User: How can a binder grip a site that combines an exposed strand edge, charged side chains and scattered hydrophobic patches? The target is a BolA family transcriptional regulator from Alphaproteobacteria.

Target: MLKAQRIEEALKKVFQESSIDIVNDSEAHRGHAGYTDGETHFKVSIKSSKFSGMSRLQKHRCVHEALGPKLLSEIHALELQLTED

Starting minibinder: QDVSFAFREGGRLIPIEEVVERASRRQRRRLRRRLRRAARRLPRRPRRAFLRVLRREERGGEELGRFIFRELPYEEARRLARVFREMYDELQR

Predicted complex (target, then binder):
């Protein structure tokens, strides 16, 4: 299963009825010899009412907790774009 | 819209913006000094670009995170992320 799919599945469990968009951004960061893993950089956008009342840090932590330690250990870089509503 | 960047370093995913937001004014000055020192190991072109971003960055760390995420190869990004990890560890005590 692609890592993007695993990310989406994990987020859907927590962000029900939310807009979730996941981009494997690894290719944009690859142009140098020696790196062959194309599943290391992800951009995750979530629009959700669940973020209501949360600070910026609380939103980030909420997403990290939803991904869980296993999946987080497999990501090298993560960009989050989090929007209330 | 809240935008943030995190990078793996030392077995953990280090949250760039959290480090900057939690750091005191003195700690941010120290962080910036350490980042300049680490940047000396970058190739000339990305080093100049990063230092330009660092000079402009006043709050939040978003531009720093964005540059590291989008403009640097993984190993170079890790080198800069180590500076953030060290500060993050100082903040956790």

Reply: It must compensate polar groups for the water they lose while covering nonpolar surface. All structures and outcomes here are computed, not measured. Mutations are always in the binder, and each trial is compared with the baseline, the best design so far.

User: Trial 1 is D2T. This strand aspartate touches target R56, forms a salt bridge with K59 and pairs with L82's backbone. What happens?

Reply: The mutation is predicted to be neutral and is not kept. Threonine preserves the pairing and hydrogen-bonds to target K59, suggesting the charge is dispensable.

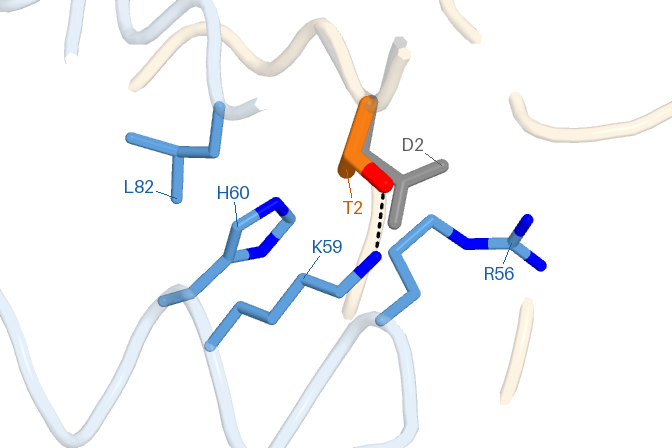
D2T beside target R56, K59 and L82, with the old side chain gray, the new orange and target residues blue. The close-ups each come from a single predicted structure, whose polar contacts are dashed; the discussion ignores those that don't recur across predictions.

User: What about F5V with F7T? These strand phenylalanines rest against target E79 and A77, respectively.

Reply: The pair is predicted to weaken binding greatly, and no reliable bound arrangement emerges. Lost aromatic packing may be responsible, but neither mutation is isolated.

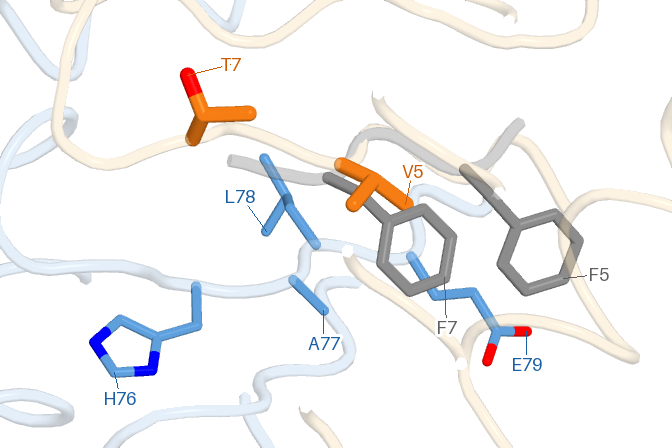
F5V and F7T laid onto the earlier design's pose, near target A77 and E79.

User: Trial 3 is F69N. This helix residue covers target D25, H29 and A77 through E79.

Reply: It performs about equally in silico, so the baseline stands. Asparagine only grazes that patch, and the contacts do not explain why this costs so little.

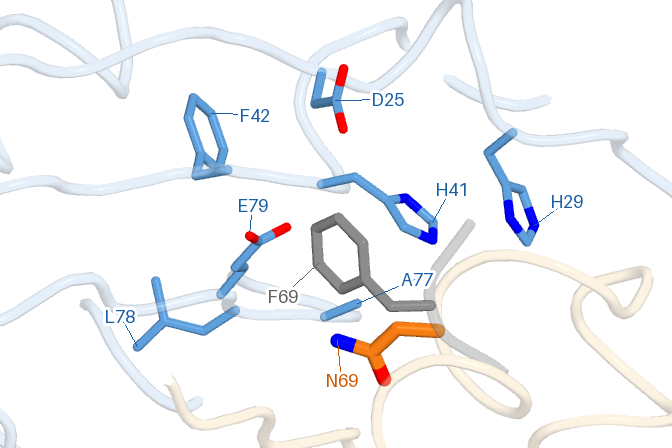
F69N among target D25, H29, H41 and E79.

User: And F5V with E17D? Binder F5 touches target E79, while binder E17 lies against target R56.

Reply: Predicted binding is essentially unchanged, and neither is kept. Valine still reaches target E79, and aspartate gains a salt bridge to R56. This casts suspicion on F7T, or the combination, in trial 2.

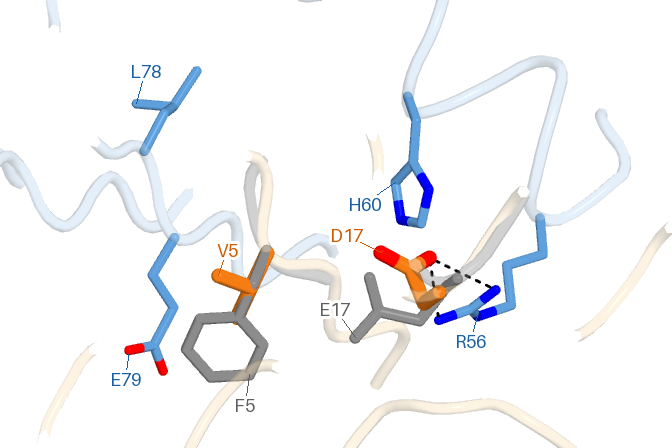
F5V and E17D with target R56 and E79.

User: Trial 5 is R8K. The arginine hydrogen-bonds to the backbone of target L72, S73 and I75, while its own backbone pairs with H76.

Reply: This is predicted to be neutral, and arginine stays. Lysine retains the pairing and the bond to target S73, so another long, positive donor apparently suffices.

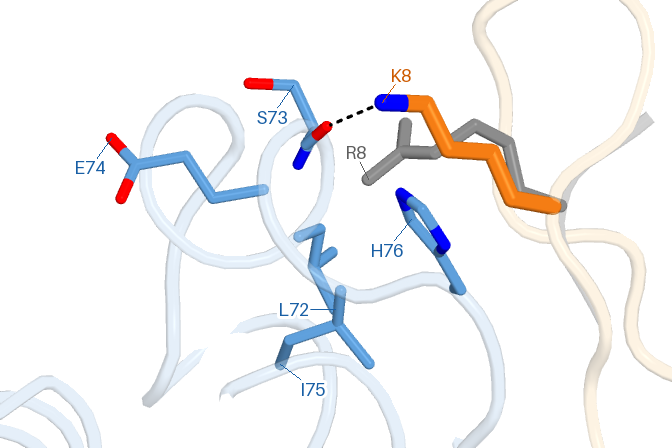
R8K beside target L72 through H76.

User: How does E18Y fare? This helix glutamate touches target L57 and forms a salt bridge with R61.

Reply: The variant is expected to be a weaker binder. Tyrosine still meets target L57, but the salt bridge disappears, probably explaining the decline.

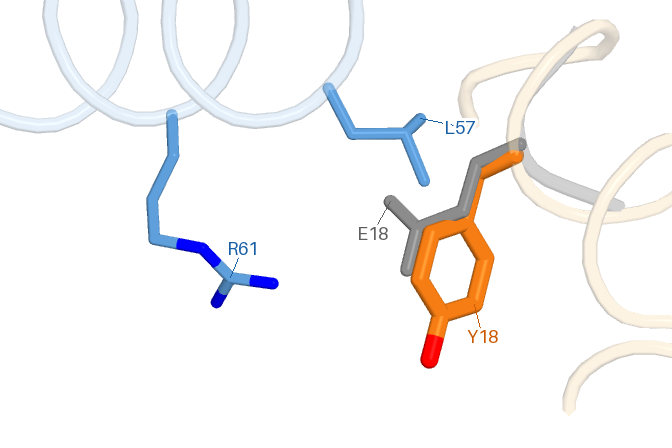
E18Y with target L57 and R61.

User: Trial 7 is R8L, replacing the arginine that bonds to the target backbone around S73.

Reply: It underperforms severely in silico, with no dependable placement on the target. Unlike arginine and lysine, leucine has neither charge nor a side-chain hydrogen-bond donor, which this spot seems to need.

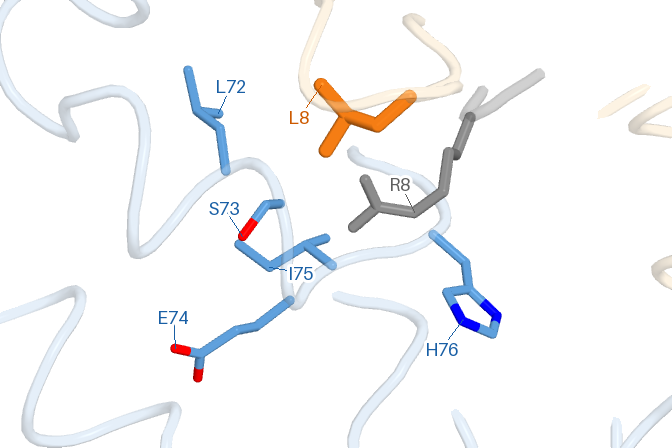
R8L near target S73, I75 and H76.

User: What about Y74P? This helix tyrosine leans on target H76.

Reply: The mutation is predicted to be beneficial and enters the baseline. Proline makes no persistent target contact here, so the contacts leave the gain unexplained.

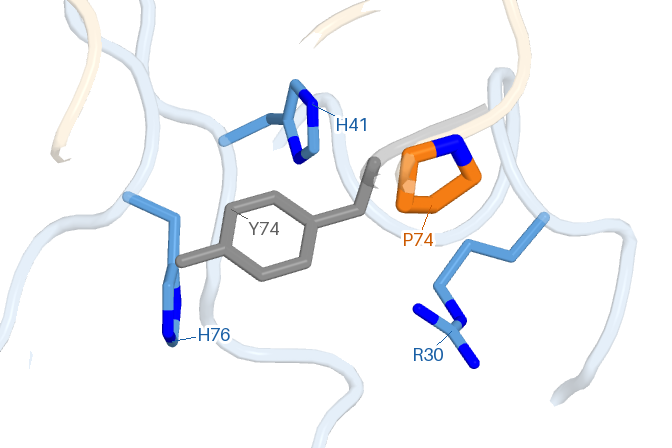
Y74P with target R30, H41 and H76.

User: Trial 9 is F69Y. The phenylalanine now touches target D25, H41 and A77 through E79, with a backbone hydrogen bond to H29.

Reply: This design is predicted to bind more tightly and becomes the baseline. Tyrosine keeps those contacts and hydrogen-bonds to target D25. The likely advantage is a hydroxyl that satisfies the carboxylate without sacrificing ring packing.

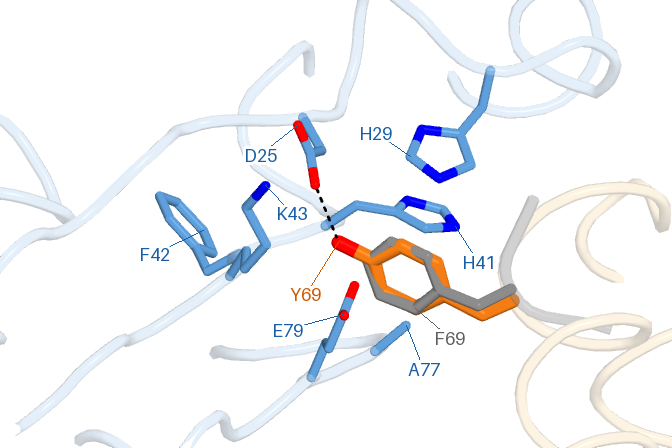
F69Y among target D25, H29, H41 and E79.

User: And Q1R with S4K? Binder Q1 touches target Q81; binder S4 hydrogen-bonds to target H60 and pairs with L80's backbone.

Reply: Together they are predicted to be strongly deleterious. Arginine finds no stable partner. Lysine keeps the pairing but loses the bond to target H60 and approaches positive R56. Repulsion plausibly contributes, though the mutations' effects cannot be separated.

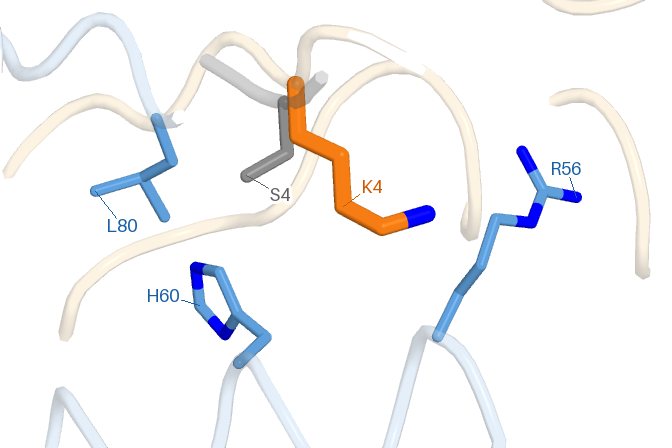
S4K beside target R56, H60 and L80.

User: Trial 11 is G11L, at a loop glycine that just brushes target S73.

Reply: The variant is predicted to bind far more weakly. Leucine also only brushes target S73, so contacts offer no explanation. Perhaps the loop needs a backbone shape that glycine adopts more easily.

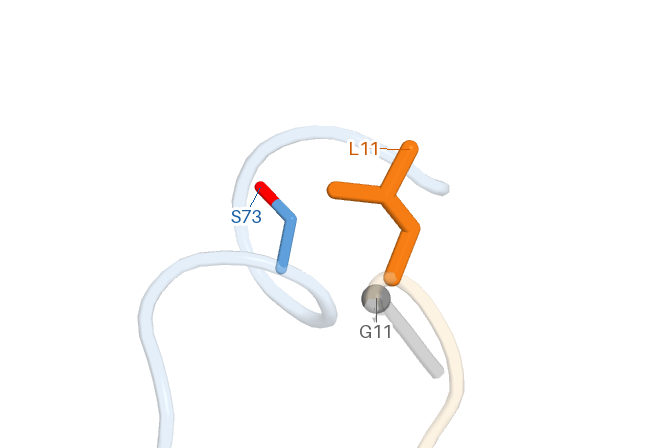
G11L near target S73.

User: What about P74L with A77I? In the current baseline, binder P74 touches target G34 and Y35, while binder A77 has no lasting target contact.

Reply: The pair outperforms the baseline in silico, and both are carried forward. Leucine settles against target T40 and H76, while isoleucine skims H41. Better nonpolar packing may help, but neither earns individual credit.

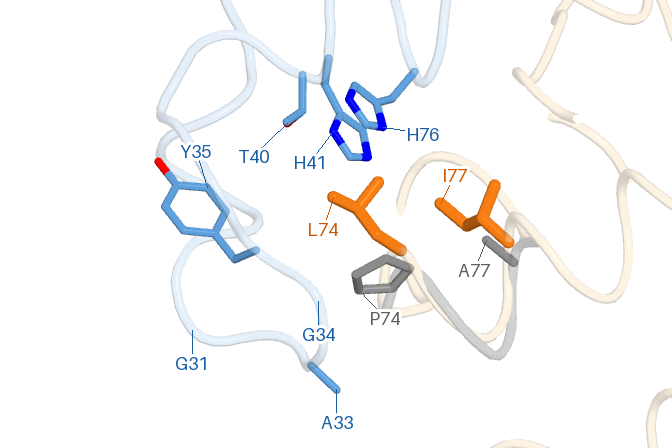
P74L and A77I with target G34, Y35, T40, H41 and H76.

User: Trial 13 combines A6Y and Y69W. The alanine pairs with target L78's backbone; the tyrosine bonds to target D25 and covers the neighboring patch.

Reply: This is expected to be a much weaker binder. Yet binder Y6 adds contacts with target H60, H64 and L80, while binder W69 keeps the bond to target D25 and reaches F42 and K43. The extra bulk may strain the fit at either position.

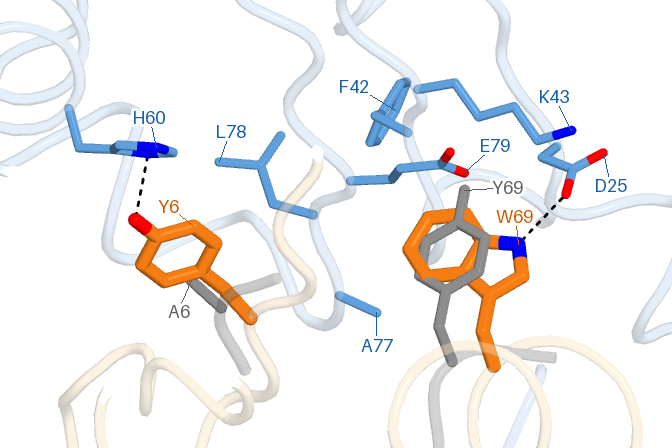
A6Y and Y69W among target D25, F42, K43, H60 and L78.

User: How about E17L with P46Q? The glutamate touches target R56; the proline has no regular target partner.

Reply: The combination is predicted to be neutral and is not adopted. Leucine spreads across target R56, L57 and H60, while glutamine remains unengaged. Binder position 17 apparently does not require a charge.

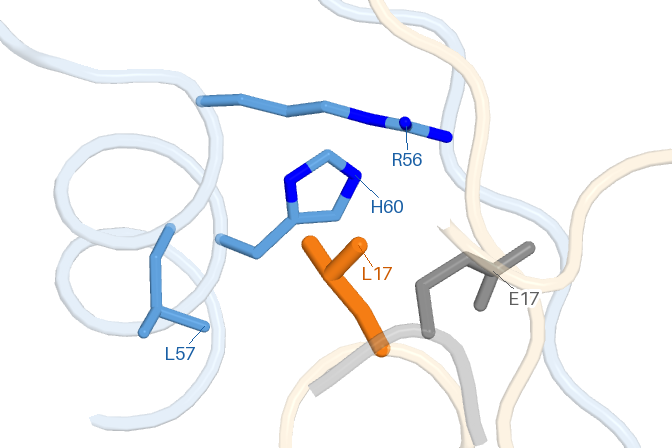
E17L beside target R56, L57 and H60.

User: Trial 15 is Y69L, replacing the ring that bonds to target D25 and lies against H41 and A77 through E79.

Reply: It is predicted to weaken binding sharply. Only the backbone bond to target H29 survives at this position. Since asparagine roughly matches phenylalanine, lost ring packing is probably not the whole story; losing the hydroxyl and fitting a branched, nonpolar group here may also matter.

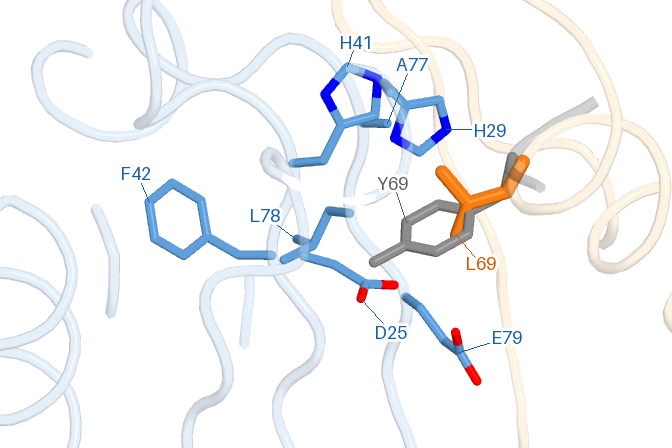
Y69L among target D25, H29, H41 and E79.

User: And V53A, at a helix valine with no consistent target contact?

Reply: Computed binding hardly changes, so valine stays. Alanine does not engage the target either, which probably explains the tolerance.

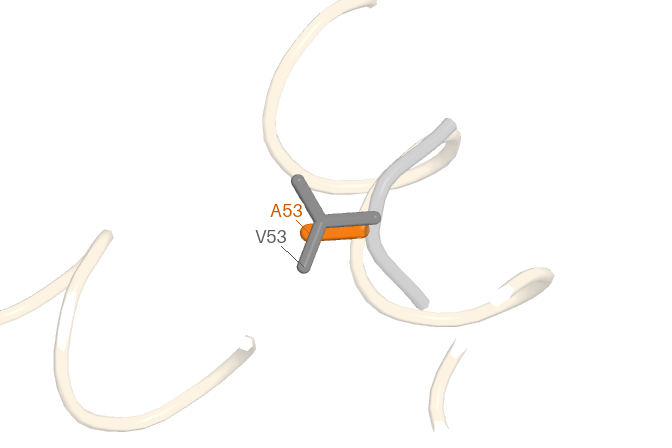
V53A, with no target residue close enough to draw.

User: Which design is best overall?

Reply: The baseline from trial 12, carrying F69Y, Y74L and A77I relative to the start. It is predicted to bind much more tightly than the starting design, with a confidently modelled interface.

Final design: QDVSFAFREGGRLIPIEEVVERASRRQRRRLRRRLRRAARRLPRRPRRAFLRVLRREERGGEELGRFIYRELPLEEIRRLARVFREMYDELQR

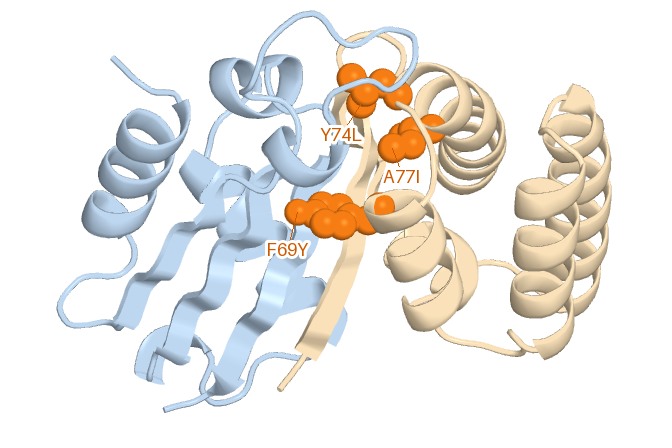
The final complex, with the target pale blue, the binder pale orange and side chains that differ from the start as orange spheres.

User: What does this target want from a binder?

Reply: The predictions favor a strand whose positions 2, 4, 6 and 8 pair with the backbone of target L82, L80, L78 and H76. Small side chains appear to suit binder positions 4 and 6, and a long, positive donor suits 8. From the binder's helices, they favor glutamate at 18 facing target R61, tyrosine at 69 bonding to target D25, and leucine at 74 together with isoleucine at 77. Binder positions 2 and 17 look more forgiving.

They disfavor leucine at binder positions 8, 11 and 69, and tyrosine at 18. With less certainty about which mutation is responsible, they also argue against removing both rings at 5 and 7, adding positive charges at 1 and 4, and enlarging 6 and 69 together.